Side-chain replacements in a nanobody against a Vibrio Orf172 domain protein

The starting design is a nanobody of 113 residues, set against a largely helical patch of a Vibrio protein containing a bacteriophage T5 Orf172 DNA-binding domain. All structures and effects on binding described here come from computer prediction, with no laboratory test behind them. Residues are numbered sequentially along each chain, without an antibody numbering scheme.

The target, possibly one domain of the full protein: MTKESKAEGCIYIILNGTNPNEIKIGLTVDPPQRLKSLFSTSVPAPFIPKKIWYVDDMREAEKIAHCYMDGHRINKKREFFFLVTPSMSHQWAKPDSEMCGFDSADFYIDQYAEVIEEHWSSNGINFKRINVASCFKSKWNN

The starting nanobody: DVQLQASGGGSVQAGGSLRLSCVASQNLSRFFVLGWYRQVPGSQRERVALILNNKISYAGSVEGRFTISRDNAKNSIYLQMNNLKPEDSAVYYCRAANRRDYWGQGTQVTVSS

Modelled complex:
Amino acid sequence: MTKESKAEGCIYIILNGTNPNEIKIGLTVDPPQRLKSLFSTSVPAPFIPKKIWYVDDMREAEKIAHCYMDGHRINKKREFFFLVTPSMSHQWAKPDSEMCGFDSADFYIDQYAEVIEEHWSSNGINFKRINVASCFKSKWNN
Amino acid sequence: DVQLQASGGGSVQAGGSLRLSCVASQNLSRFFVLGWYRQVPGSQRERVALILNNKISYAGSVEGRFTISRDNAKNSIYLQMNNLKPEDSAVYYCRAANRRDYWGQGTQVTVSS
Repeated sequence: MTKESKAEGCIYIILNGTNPNEIKIGLTVDPPQRLKSLFSTSVPAPFIPKKIWYVDDMREAEKIAHCYMDGHRINKKREFFFLVTPSMSHQWAKPDSEMCGFDSADFYIDQYAEVIEEHWSSNGINFKRINVASCFKSKWNN
Repeated sequence: DVQLQASGGGSVQAGGSLRLSCVASQNLSRFFVLGWYRQVPGSQRERVALILNNKISYAGSVEGRFTISRDNAKNSIYLQMNNLKPEDSAVYYCRAANRRDYWGQGTQVTVSS
């Protein structure tokens, strides 16, 4: 087995601000800097941070999360995932307007996050949720 | 107004099997969450098995022994429970949700040594 040292860090989930069915799951050692860079890109559509965790083995934690979500991967070379697969997406469009899509996205993300945490626990990954707002102090509350 | 009716509980010896059923009053395809939870008195309800969209997951304590499934034609969710242990004794509740939660009334499972 190749020797890779455990590295604590963070796992995050961000939502595409123009597409409520698209999330990215990634890792970082500096959530404030990573989140700031996502808002500072030349792309006008912001990614919206939804979940951040401290984890004691960020590479394994990300691998576990990606493995769980793999059937939802939009592109094999990218770390982007559908919340609802294309075969089922018409069920979500029927409820209401575009705004209900983003409200529903929060609910769906919460459900996936809970399962991911259970997989981390089963694999011996220690984790702690971080309040997203605390990464940006008051920037989100204006 | 979604109604969920759970059934199939009962008493069984350790090592035995039971199959729980939950019938919904509406089409299952409208729900993001379909699942089974269990609760012993004095404790919080805990997740047993979920279908999230099309992703199935199990609590670690039941993985390999329990299987969740659904039959859209019968508006039904099932939990096949094999190799039952005394610690599986609980009231089992089915769940269906999109943004609003709907719960079945529960069905008691009792596993004796």

In CDR1, binder F32 rests against target V84, Y108, Q111 and Y112, and binder V33 against target F107 and Q111. CDR2 reaches target Y68, H72, T85 and M88, while CDR3 meets target S104 and Y108. The binder's framework adds a salt bridge from R47 to target E118. Each candidate carries replacements in the binder and is compared with the parent, the best design so far.

We begin with L50->Y + N53->S in CDR2. L50 grazes target V115, while N53 lies against target H72 and M88 and hydrogen-bonds to T85. This variant's engagement with the target likely fades sharply. It has no reliable pose. Tyrosine may crowd the interface, or serine may be too short for T85; the pair cannot tell us which.

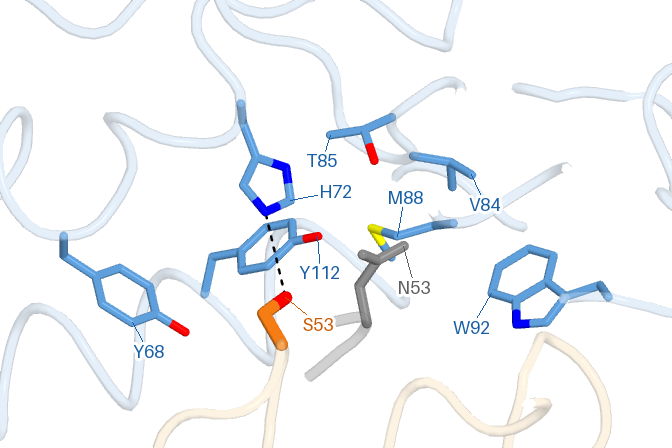
Binder N53->S near target H72, T85 and M88, with the old side chain gray, the new one orange and target residues blue. These views use one predicted model apiece and draw its polar contacts as dashes; some don't hold up in repeat predictions, and the text doesn't count them.

In K55->R + R99->S, the CDR2 lysine lies along target Y68 and H72 and hydrogen-bonds to the Y68 backbone, and the CDR3 arginine leans on target S104. The pair is expected to weaken binding greatly. No trustworthy complex emerges. Charge is kept at 55, so the trouble may be bulk there, or lost reach and charge at 99.

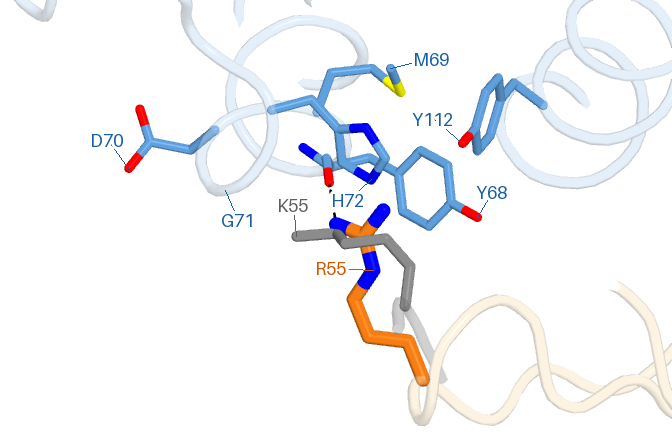
Binder K55->R with target Y68, H72 and Y112.

S29->E + R99->Y changes a CDR1 serine that brushes target M88 and Q91, together with the arginine beside target S104. The short version: likely much worse binding. The pose is uncertain. Both replacements make the binder more negative, which may suit this acidic region poorly.

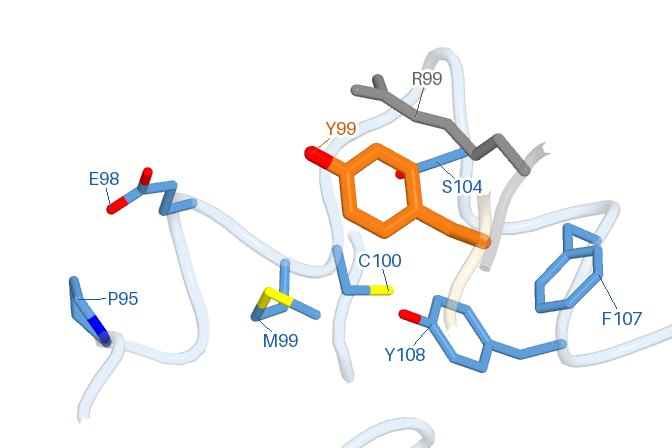
Binder R99->Y with target E98, S104, F107 and Y108.

R95->M alters a CDR3 residue in only faint contact with target F107 and Q111. If tested, it should come out far behind the parent. No dependable pose is found, and such light contacts do not explain the loss. Methionine keeps much of the length but removes the charged, hydrogen-bonding tip, which may support the binder's own loop.

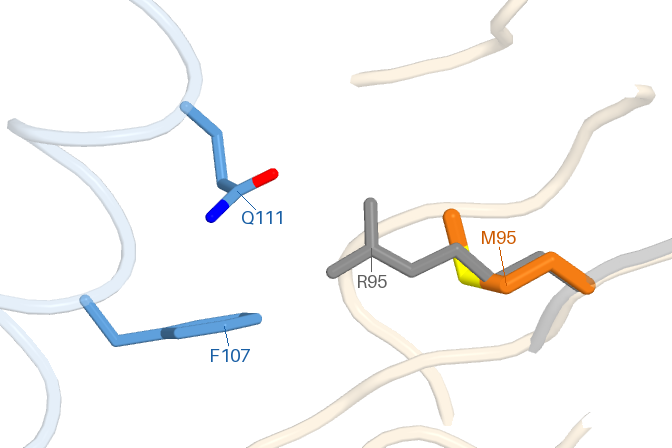
Binder R95->M, laid onto the parent's pose, with target F107 and Q111.

N53->D + S57->T changes the asparagine at target H72, T85 and M88, and a CDR2 serine that skims target V115. The pair is predicted to be favorable for binding, and it becomes the parent. D53 keeps those neighbors and now hydrogen-bonds to both the side chain and backbone of T85, plausibly because a carboxylate offers two acceptor oxygens. T57 settles against V115, probably through its added methyl group. Either replacement could supply the gain.

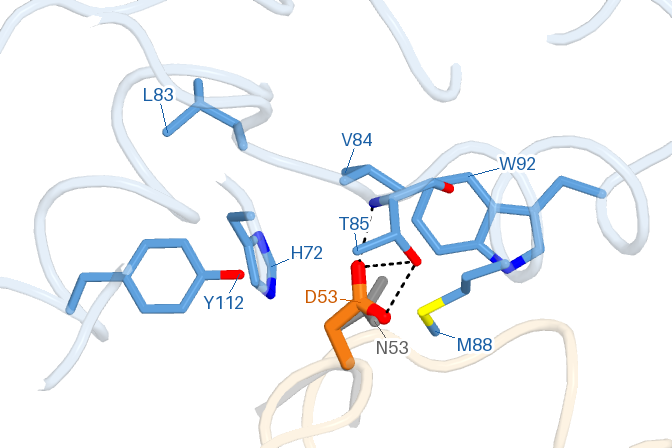
Binder N53->D with target H72, V84, T85 and M88.

T57->R + N98->V replaces the threonine on target V115 and a CDR3 asparagine hydrogen-bonded to target Y108. Engagement with the target likely drops steeply. Yet R57 keeps V115, forms a salt bridge with target E118 and hydrogen-bonds to H119, while V98 meets target W92 and M99. Elsewhere, contacts shift: binder F32 trades target V84 for F107, V33 loses F107, and L52 loses Y112. The attractive new bonds may come at the expense of central packing.

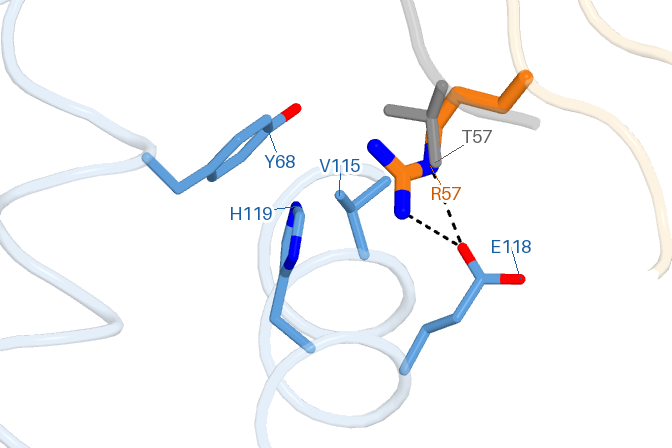
Binder T57->R with target V115, E118 and H119.

D53->N + R99->P restores the original asparagine at target T85 and replaces the arginine, which in this parent rests on target D103 and S104. We expect weaker binding. N53 keeps a hydrogen bond to T85 but loses the one to its backbone, P99 lies against target F107, and binder K55 slips off target H72. The result fits a preference for aspartate at 53, though losing the arginine could equally explain it.

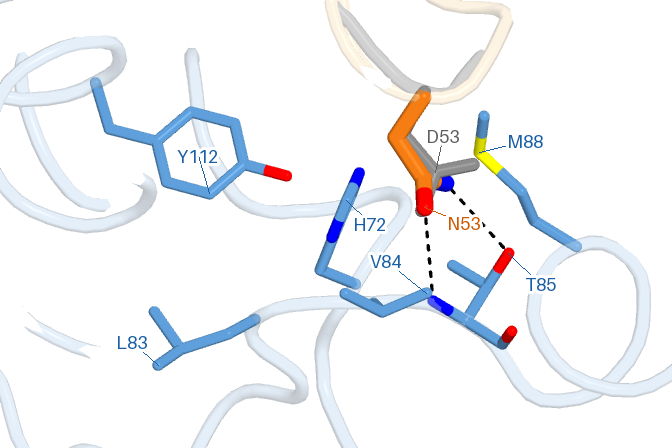
Binder D53->N with target H72, V84, T85 and M88.

In R30->E + L52->Y, the CDR1 arginine just reaches target W92, and the CDR2 leucine nestles against target Q111 and Y112. In short, binding is likely far worse. The complex cannot be placed with confidence. Tyrosine may overfill the leucine's space, and the charge reversal may be unwelcome near the target's acidic loop.

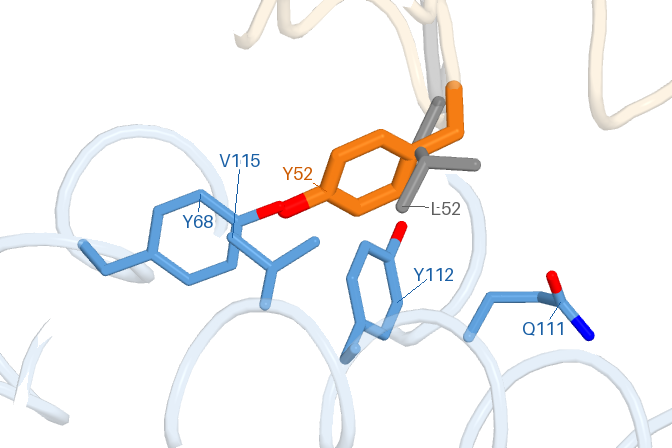
Binder L52->Y, laid onto the parent's pose, with target Y68, Q111, Y112 and V115.

S29->D changes a serine that now sits against target Q91, with a backbone hydrogen bond to W92. In a test, it should finish about level with the parent, which stays. D29 only brushes target M88 and Q91, but binder R30 gains a salt bridge to target D96, F32 reaches target F107, and D53 reaches target V84. Losses and gains appear to cancel.

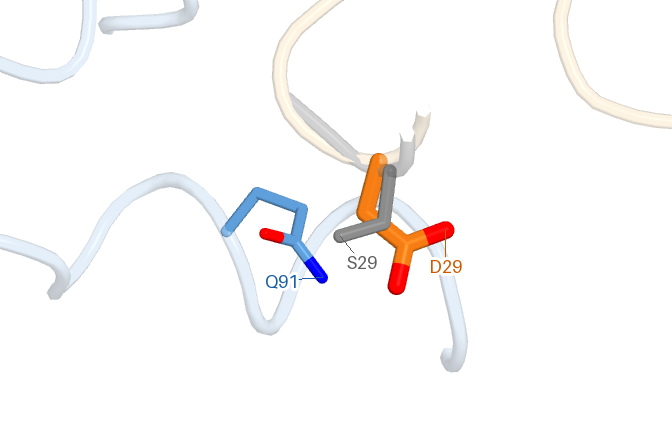
Binder S29->D with target Q91.

F31->W + R95->T involves two residues at the margin of contact, F31 in CDR1 by target M88 and R95 by target F107 and Q111. The prediction is strongly unfavorable for binding. No convincing pose results. Since methionine at 95 also fares badly, losing that arginine may be enough, and the tryptophan cannot be judged separately.

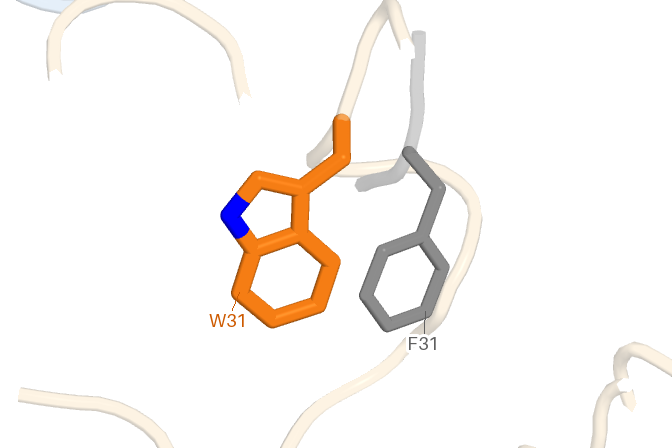
Binder F31->W, with no target residue close enough to be drawn.

F31->P + R99->L changes the phenylalanine grazing target M88 and the arginine on target D103 and S104. This variant's hold on the target likely weakens greatly. Its placement is unreliable. Proline may distort CDR1, and leucine offers no positive charge near the acidic D103.

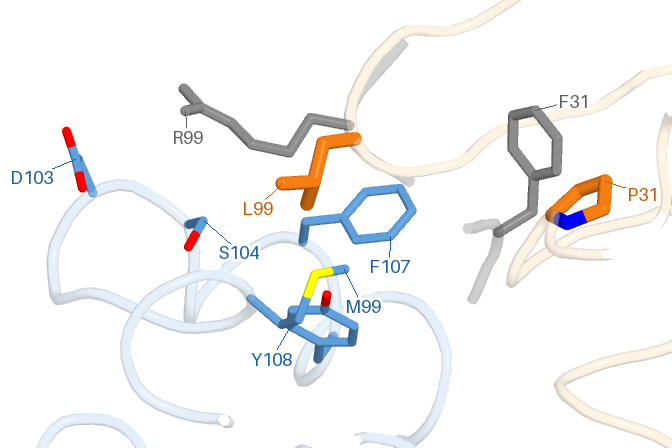
Binder R99->L and F31->P with target D103, S104, F107 and Y108.

L28->I alters a CDR1 residue with no lasting contact to the target. It is expected to improve binding, and it is carried forward. I28 makes no steady contact either, but binder R30 gains a backbone hydrogen bond to target W92. The effect is presumably indirect: isoleucine branches closer to the backbone and may adjust the loop's shape.

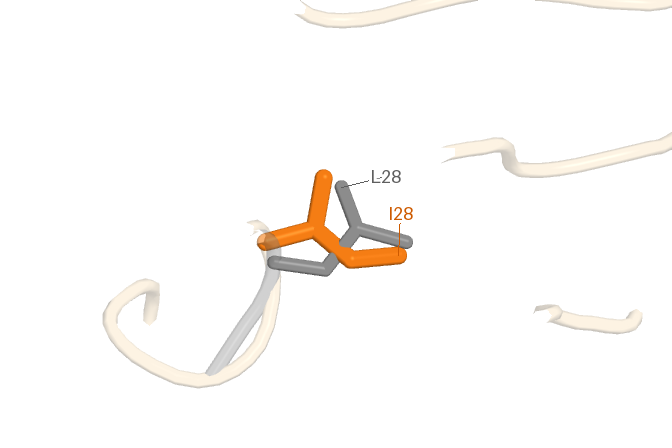
Binder L28->I, with no target residue close enough to be drawn.

In F32->I + N98->D, the phenylalanine sits among target V84, M88, Y108, Q111 and Y112, and the asparagine now lies against target E98 and M99. The short version is that binding likely suffers badly. I32 retains only Y108, and D98 trades its neighbors for a backbone hydrogen bond to Y108. Isoleucine probably cannot fill the ring's space, and target E98 may repel the aspartate.

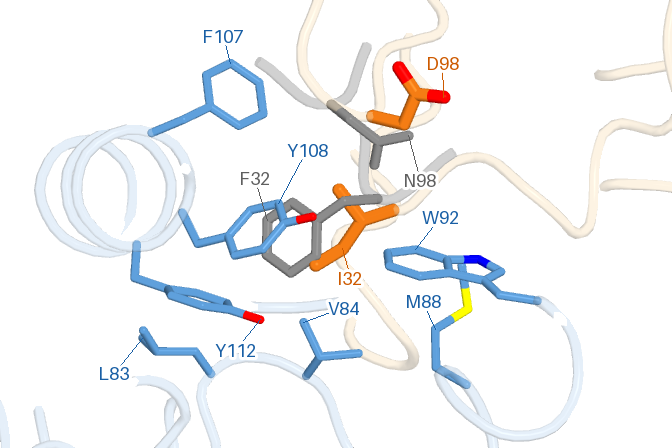
Binder F32->I and N98->D with target V84, M88, Y108 and Y112.

K55->F + A97->P changes the lysine along target Y68 and H72, and a CDR3 alanine lightly touching target F107. If tested, it should trail the parent by a wide margin. No secure pose appears. The phenyl ring may be too bulky, or proline may force CDR3 into an unsuitable shape.

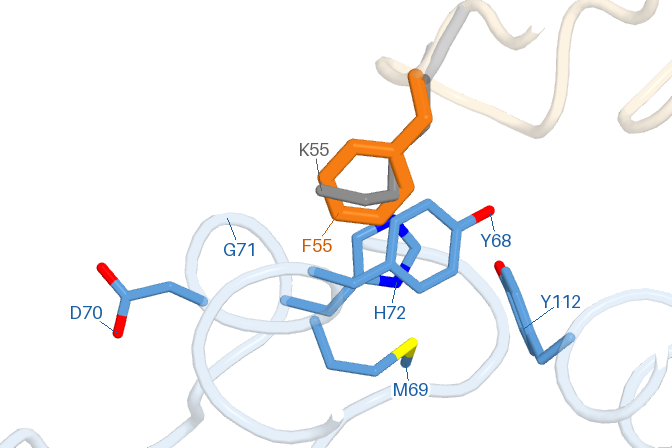
Binder K55->F with target Y68, H72 and Y112.

K55->P + A97->G starts from the same contacts, the lysine with target Y68 and H72 and the alanine with target F107. It is predicted to favor binding, and it becomes the parent. P55 gives up the hydrogen bond but fits against Y68, H72 and Y112, while G97 has no steady contact. Binder F32 gains target F107, D53 gains V84, and N54 gains H72; binder V33 loses its packing and R30 its bond to W92. A compact ring may suit this aromatic patch better than arginine or phenylalanine, though glycine's flexibility could also be responsible.

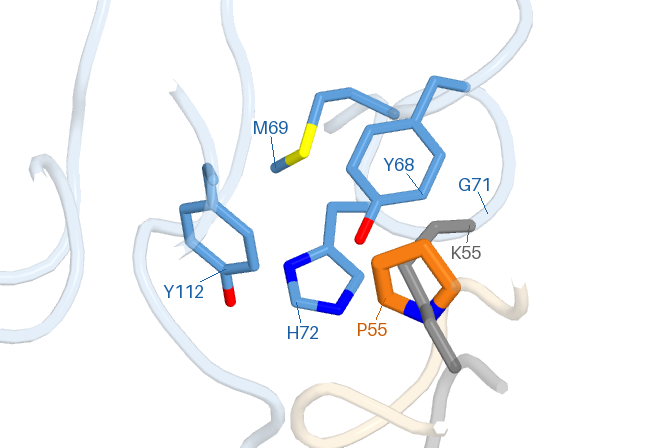
Binder K55->P with target Y68, H72 and Y112.

The best design overall therefore carries L28->I + N53->D + K55->P + S57->T + A97->G. It is predicted to bind far better than the start, with a confidently modeled interface.

Its sequence: DVQLQASGGGSVQAGGSLRLSCVASQNISRFFVLGWYRQVPGSQRERVALILDNPITYAGSVEGRFTISRDNAKNSIYLQMNNLKPEDSAVYYCRAGNRRDYWGQGTQVTVSS

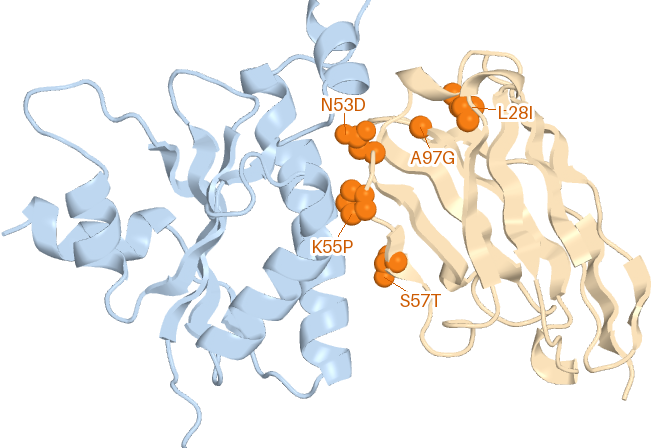
The whole final complex, with the target pale blue, the binder pale orange and side chains that differ from the start as orange spheres.

The predictions favor a hydrophobic center, with an aromatic ring at binder 32 against target V84, F107, Y108, Q111 and Y112, and leucine at 52 beside it. In CDR2 they favor compact side chains: aspartate at 53 to accept hydrogen bonds from target T85, proline at 55 against Y68, H72 and Y112, and threonine at 57 for V115 and H119. Isoleucine at 28 seems to help indirectly, and glycine at 97 may do so too.

Around this center, the favored design keeps binder R30 paired with target E98, R47 with E118, and R99 hydrogen-bonded to the D103 backbone, along with a neutral N98 against target E98 and M99. The clearest thing to avoid is replacing binder R95, however little it touches. The predictions also discourage replacing R99, shrinking F32, or adding bulk in CDR2, although those warnings rest on paired replacements.